# Substitutions in a minibinder for a Shewanella CbrC family protein

The target is a CbrC family protein from Shewanella.

Target sequence: MSIRFPANWPIFKYHPDPIASGVIIRFDGHCPCCQQQRGWGYVGPFFCVDEVENLCPWCIADGRAAQQFDLTFIDEFSMEQLGDSAKDAELMQRTPNYFYLAMNDSWPHHCGDYCRVVPTTEITATAAVAAHQQQLQADITRVCQENDLTEDEFNALIAQDDAPFAVQLFQCCHCHQFRLTGGFE

Starting binder: SYRKKLPEFMQEWLEENEAEGVEAFDEFLGYMRGKVEDEEKKEVAKSFSYREALLLFKAVLRKLRR

Structure prediction before any mutation:
């Protein structure tokens, strides 16, 4: 399903459609960062010692939210950072996370850059696995080992709409190779 | 809302126990679930799911390690 973005919607290099992923929703109150009624709020995971709710996408994208509240959106303890300060800061401080079901999944990288979250409106994880299994095989094997699954069980779980198992598809921003993560709720 | 604030007594525990890495989470969770004696603090500690506790633990750890 395609979603029309509002005027002046920020570009999120590593998570281009956070509405489709469900982490940004309609919200009619005030952003705690800019104090504006922007119409949208972030409801995904983040790492902050203070109680902060419904950050607007604009304050995420320009880094004001991360700076003002001393937070990151991505789990620094579960990811292998590139060591490129500009890319690391963009991911950690200016990218909405996705709904994370596995406790220690890292954000994949490829070609010297972080991958982007692939929205289900572009291609589903089931369709991607069917079409691109060879390039996804290493990630599928890893996810199966981490979750004590056979590949047949993995394929059955990703085909179910209501399974307590989730897969997140990613794609290299440069060569467009697919990556994936996954785990039980 | 996704995020609750971690109460000061829990943050103080992490500081006093010199939490330095993610490996301290199991001990922190044991404190939250079993060693808090004050009844009001027990009720607050019970209100945190495993996932909420982990996210807040990592947030505090990030701050302590800076």

All structures and binding outcomes here are computed predictions, not measurements.

## E20K

After E20K, how well does the binder bind? Better, the prediction says. Neither Glu20 nor Lys20, in the binder's first helix, steadily touches the target. Binder Tyr2 gains contacts with target Glu51 and Glu53, though the link to this charge reversal is unclear. The variant becomes the working design.

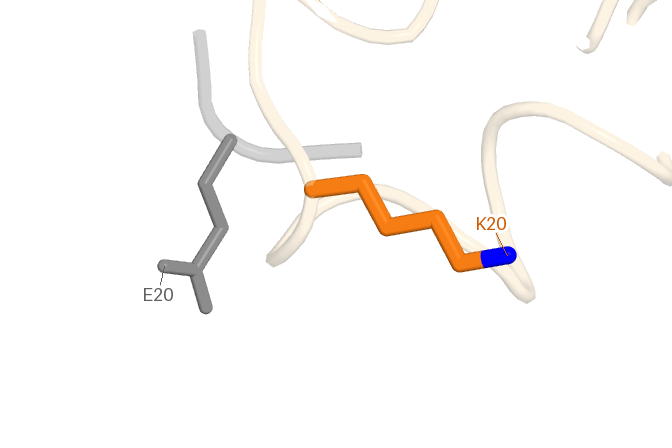
E20K, with the old binder overlaid on the new pose, shows the old side chain in gray and the new in orange, with no target residues (blue in close-ups) near enough to draw. The close-ups each come from a single predicted structure, whose polar contacts are dashed; the text goes by what most predictions agree on, which may be fewer bonds.

## S1H, R3I and K63I

Does this variant outperform the working design? No, it is predicted to underperform. Binder Ile3 still lies against target Phe46 but cannot make arginine's hydrogen bonds to the Phe46 and Cys48 backbone. Ile63 only grazes target Val49, His1 finds no steady partner, and binder Tyr2 loses its hydrogen bonds. Lost polar anchoring may explain the decline.

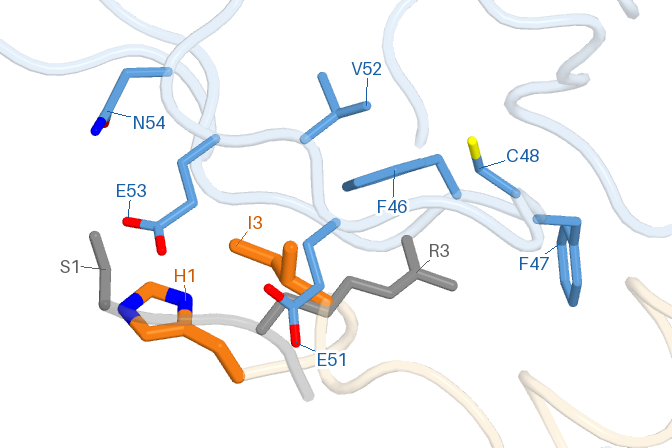
R3I and S1H are shown near target Phe46, Cys48 and Glu53.

## K4D, L61I and R66E

What happens to affinity with these substitutions? Predicted affinity falls sharply, and no reliable pose emerges. Binder Arg66 had paired with target Asp70, Lys4 had brushed Glu51, and Leu61 had rested on Phe77. Placing two acids near acidic target residues plausibly causes repulsion, though no substitution is isolated.

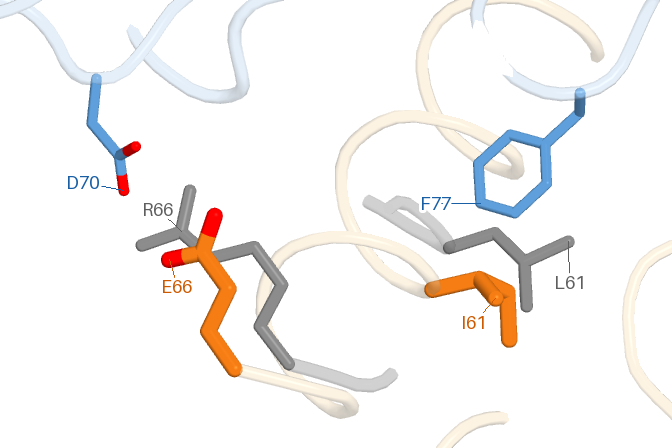
R66E and L61I are shown with target Asp70 and Phe77.

## F9W and L55I

How does this pair change binding? It leaves predicted binding about as it is. Binder position 9 stays off the interface. Ile55 keeps leucine's contact with target Phe47 but loses Pro45, while binder Lys5 gains a salt bridge to target Asp50. Neither substitution is kept.

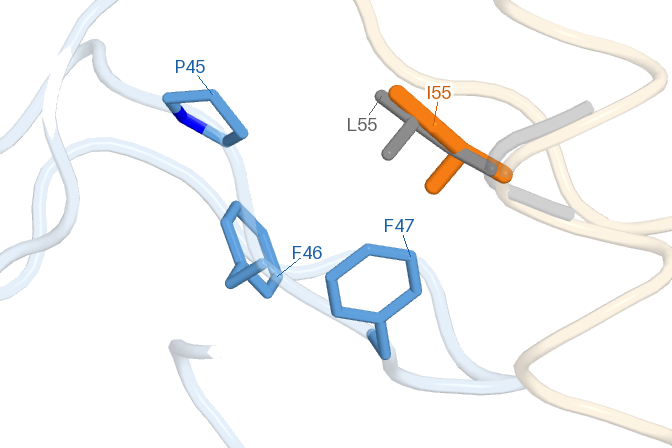
L55I is shown beside target Pro45, Phe46 and Phe47.

## F9W, E15K and Y50K

How well does the binder bind after these three? Probably better, by the prediction. Binder Lys50, in the fourth helix, packs against target Met103, presumably through its hydrocarbon stem, where tyrosine had no steady contact. Positions 9 and 15 remain off the interface, although added positive charge may suit this acidic site. The credit cannot be divided, and all three enter the working design.

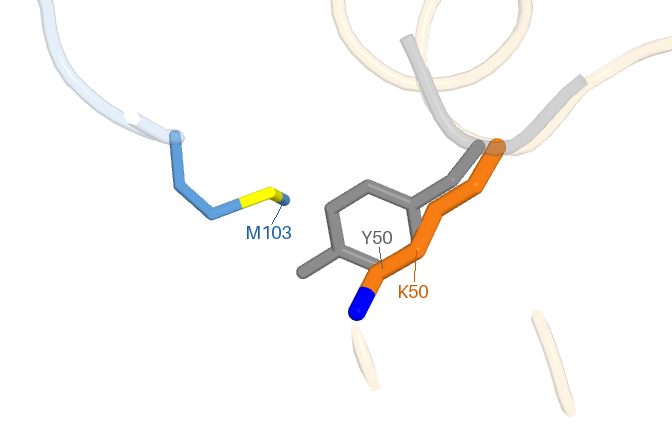
Y50K is shown with target Met103.

## S1N, V22D and K50I

Does this trio beat the working design? No, it is predicted to do far worse, with no dependable placement. Binder Val22 had packed against target Phe77 and Lys50 against Met103, while Ser1 was peripheral. An aspartate beside an aromatic ring is a plausible culprit, but the three effects are entangled.

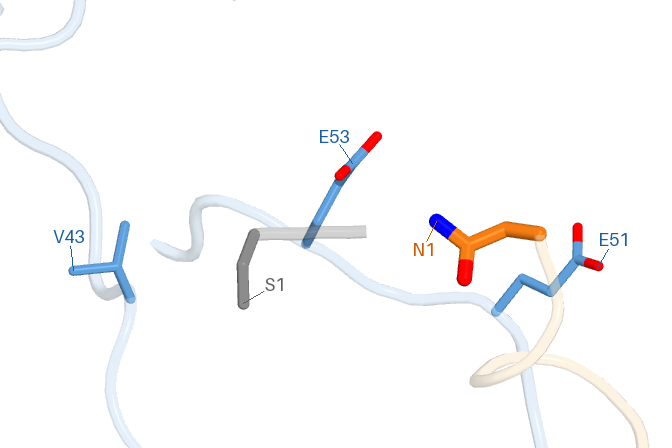
S1N, overlaid on the earlier pose, is shown near target Val43, Glu51 and Glu53.

## L55I

What happens to affinity with L55I alone? In the model, it holds about steady. Both leucine and isoleucine pack against target Phe47, and binder Arg51 gains contact with target Met103. Either hydrophobic shape seems acceptable, and Leu55 stays.

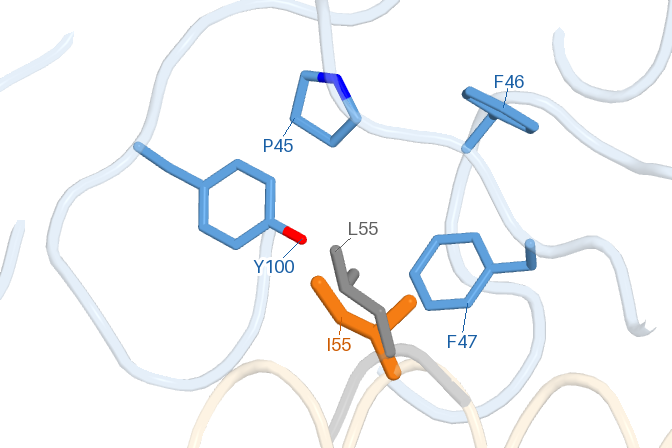
L55I is shown near target Pro45, Phe47 and Tyr100.

## K58R, K63S and R65Q

How do these substitutions change binding? They severely erode predicted binding. Binder Arg58 retains the salt bridge to target Asp75 and the packing against Phe47 and Phe77, but lacks lysine's hydrogen bonds to Ser78 and Asn104. Short Ser63 gives up a salt bridge to target Asp70 and scarcely reaches Val49, while Gln65 still meets Phe77. The missing polar bonds may together account for the loss.

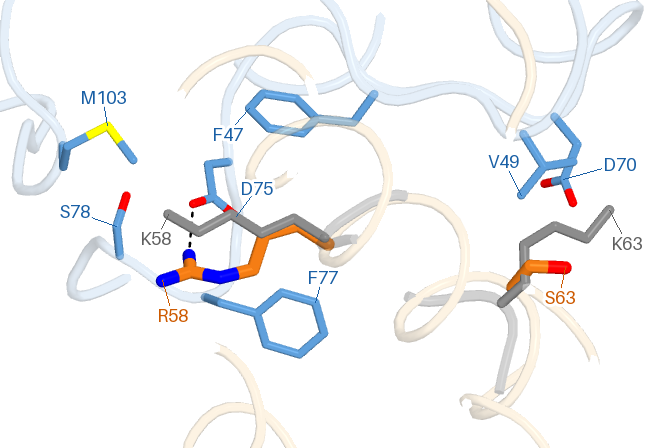
K58R and K63S are shown with target Phe47, Val49, Asp70, Asp75 and Phe77.

## L56V and L61I

After this pair, how well does the binder bind? Less well, according to the prediction. Binder Val56 loses leucine's faint touch on target Cys48, and Ile61 still packs against Phe77. The contacts explain little. Both new residues branch close to the backbone, which may suit the fourth helix less than leucine does.

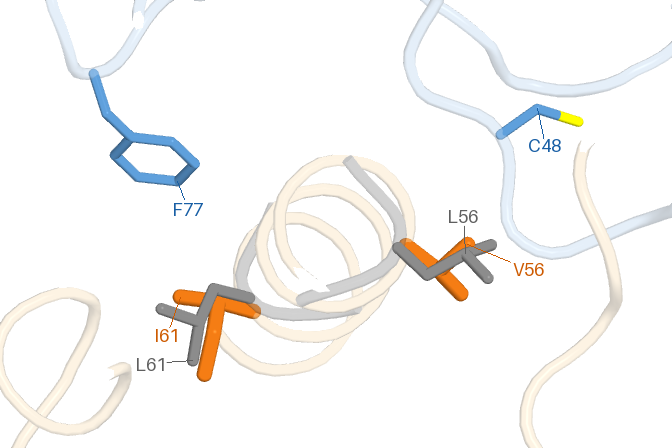
L61I and L56V are shown with target Phe77 and Cys48.

## V22R, L55R and R66Q

Does this variant outperform the working design? No, its predicted binding is far poorer, and its pose is uncertain. Charged side chains replace binder Val22 and Leu55, which had met target Phe77 and Phe47, and neutral Gln66 cannot form a salt bridge with Asp70. Any of these could contribute.

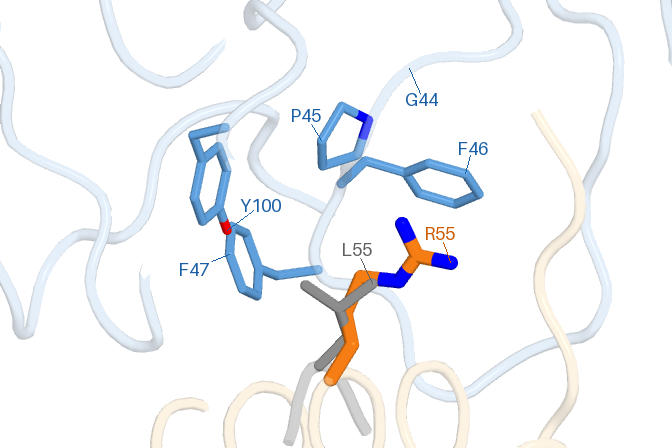
L55R, overlaid on the earlier pose, is shown near target Pro45, Phe47 and Tyr100.

## R66Y

What does R66Y do to affinity? Predicted affinity falls. Arginine at the binder's C-terminus forms a salt bridge with target Asp70, whereas tyrosine finds no steady contact. This lone substitution suggests that the charge pair matters, so Arg66 remains.

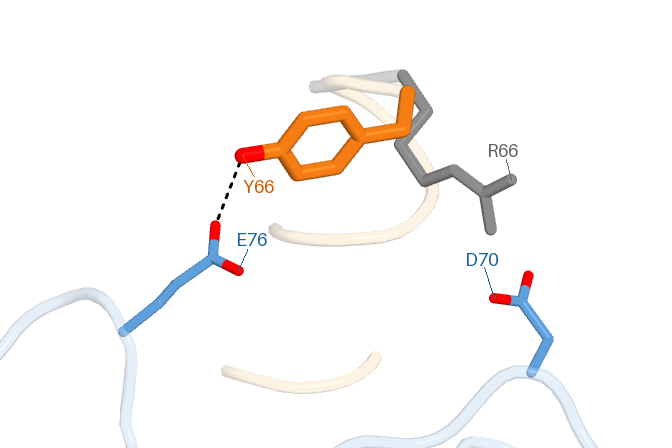
R66Y is shown near target Asp70 and Glu76.

## L14I

How does L14I change binding? It boosts predicted binding. Neither residue steadily touches the target from the binder's first helix, and binder Arg3 even loses its hydrogen bond to target Cys48. The contacts do not explain the gain, which might come from the binder's internal packing. Ile14 joins the working design.

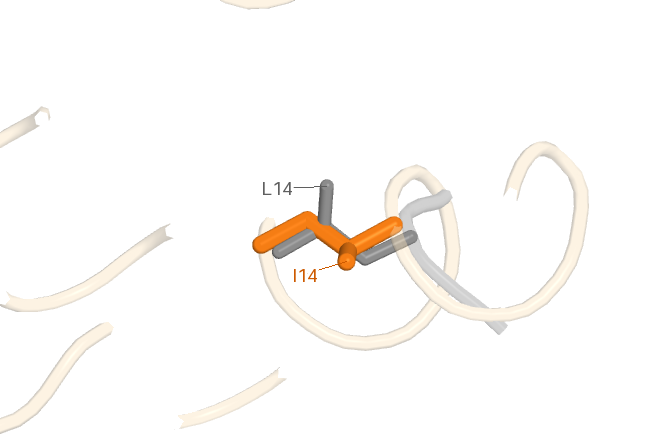
L14I is shown with no target residue close enough to draw.

## L54V and K63R

How well does the binder bind with these two? Better than before, the model predicts. Binder Val54 preserves the packing against target Met103. Arg63 keeps lysine's contacts with target Val49 and Asp70 and adds a salt bridge to Asp50, as its broad charged tip allows. Binder Tyr2 and Arg3 also regain hydrogen bonds. The extra bridge is a plausible contributor, though untested alone, and both substitutions are carried forward.

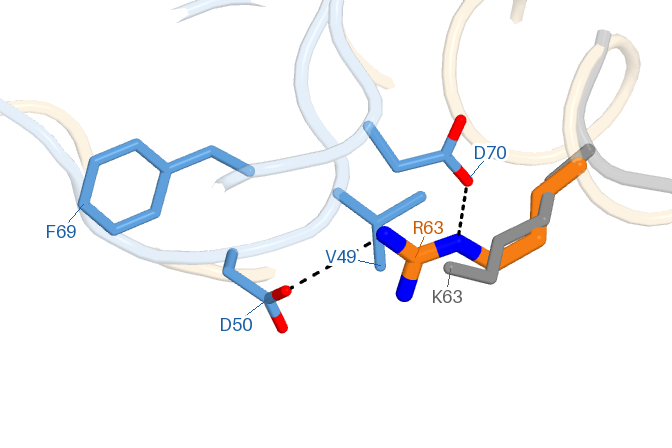
K63R is shown with target Val49, Asp50 and Asp70.

## R51K

Does R51K outperform the working design? No, they are predicted to perform alike. Binder Arg51 hydrogen-bonds to the backbone of target Tyr100, Leu101 and Ala102, while lysine merely brushes the first two. Those bonds appear dispensable here, but with no gain, Arg51 stays.

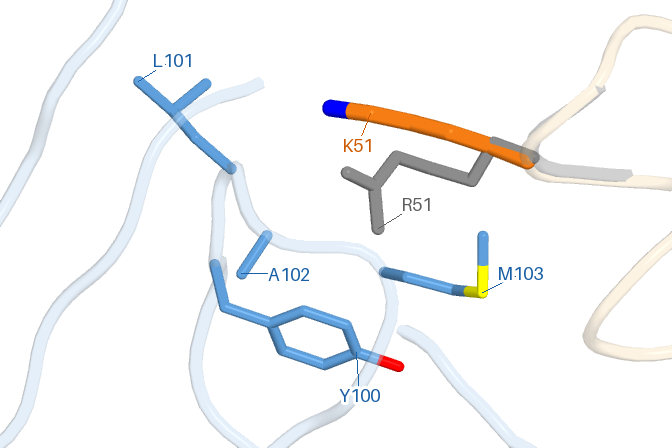
R51K is shown beside target Tyr100, Leu101 and Ala102.

## S1T, V54A and A59K

What happens to affinity when these are introduced? Computed affinity drops steeply, with no trustworthy pose. Binder Ala59 had nestled against target Phe47, Cys48 and Val49, where lysine probably lacks room. Ala54 offers less surface to target Met103, and Thr1 alters a residue that had met Val43. Crowding is a likely cause, but unproven.

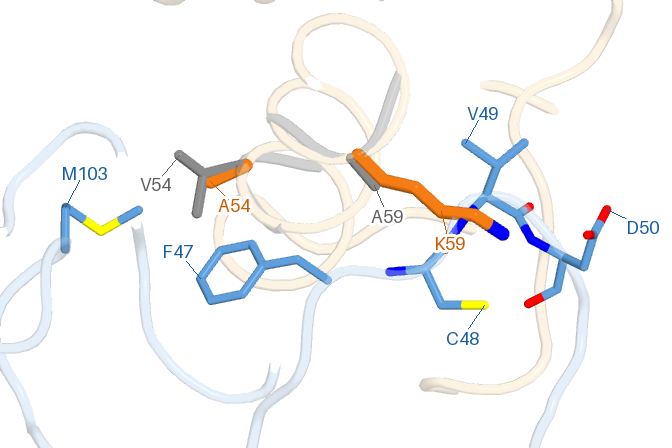
A59K and V54A, overlaid on the earlier pose, are shown with target Phe47, Cys48, Val49 and Met103.

## K58Q

How does K58Q change binding? It badly erodes predicted binding, leaving no convincing pose. Binder Lys58 had packed against target Phe47 and Phe77 while forming a salt bridge to Asp75 and a hydrogen bond to Asn104. Glutamine is shorter and neutral, so lysine's reach and charge together appear central.

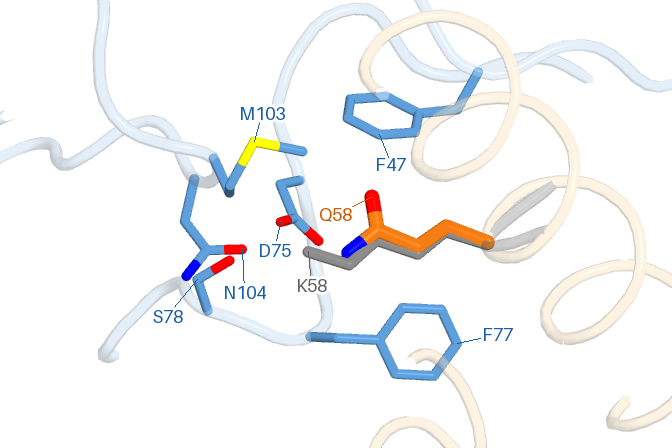
K58Q, overlaid on the earlier pose, is shown among target Phe47, Asp75, Phe77 and Asn104.

## R3K, A59Y and R62Y

After these substitutions, how well does the binder bind? Far less well in the prediction, which cannot place it with confidence. Tyr62 cannot replace arginine's salt bridges to target Asp70 and Glu76, Tyr59 probably crowds target Phe47 through Val49, and Lys3 has fewer donors for the target backbone. Their separate costs are unknown.

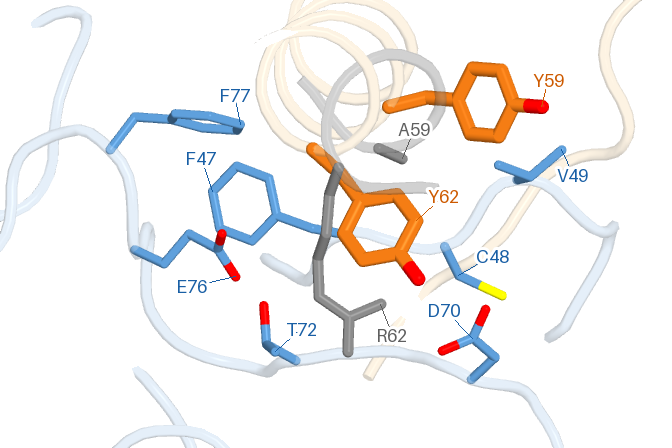
R62Y and A59Y, overlaid on the earlier pose, are shown with target Phe47, Val49, Asp70 and Glu76.

## The resulting design

The best design overall carries F9W, L14I, E15K, E20K, Y50K, L54V and K63R. It is predicted to bind far better than the start, with a confidently modelled interface.

Final binder: SYRKKLPEWMQEWIKENEAKGVEAFDEFLGYMRGKVEDEEKKEVAKSFSKREAVLLFKAVLRRLRR

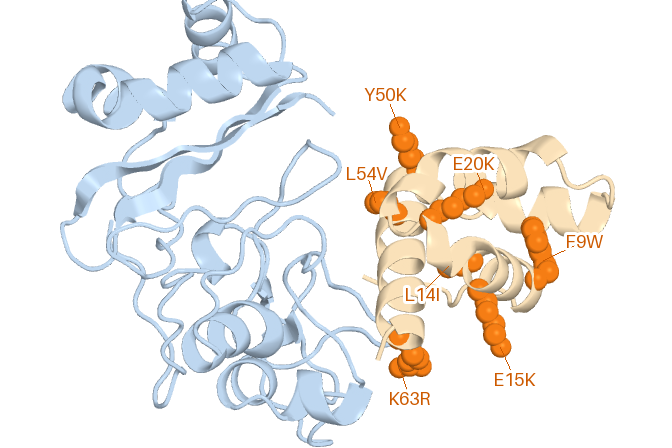
The final complex shows the target in pale blue, the binder in pale orange and the substituted side chains as orange spheres.

## What this target wants

The predictions favor a helix that presents long, positive side chains to the target's acidic loops. Binder Lys58, facing target Asp75, and Arg66, facing Asp70, have the clearest support from single substitutions. Arg62 reaches target Asp70 and Glu76, and Arg63 spans Asp50 and Asp70.

They also favor hydrophobic packing: binder Val22 and Leu61 against target Phe77, leucine or isoleucine at 55 against Phe47, Val54 and the stem of Lys50 against Met103, and small Ala59 against Phe47 through Val49. In the binder's N-terminal loop, Tyr2 and Arg3 supply hydrogen bonds, while position 51 tolerates arginine or lysine.

The models argue against removing the positive charge at binder 58 or 66. Less certainly, because these changes came in groups, they disfavor acids near the target's acids, charges at binder 22 or 55, bulk at 59, and losing the positive charge at 62 or 63.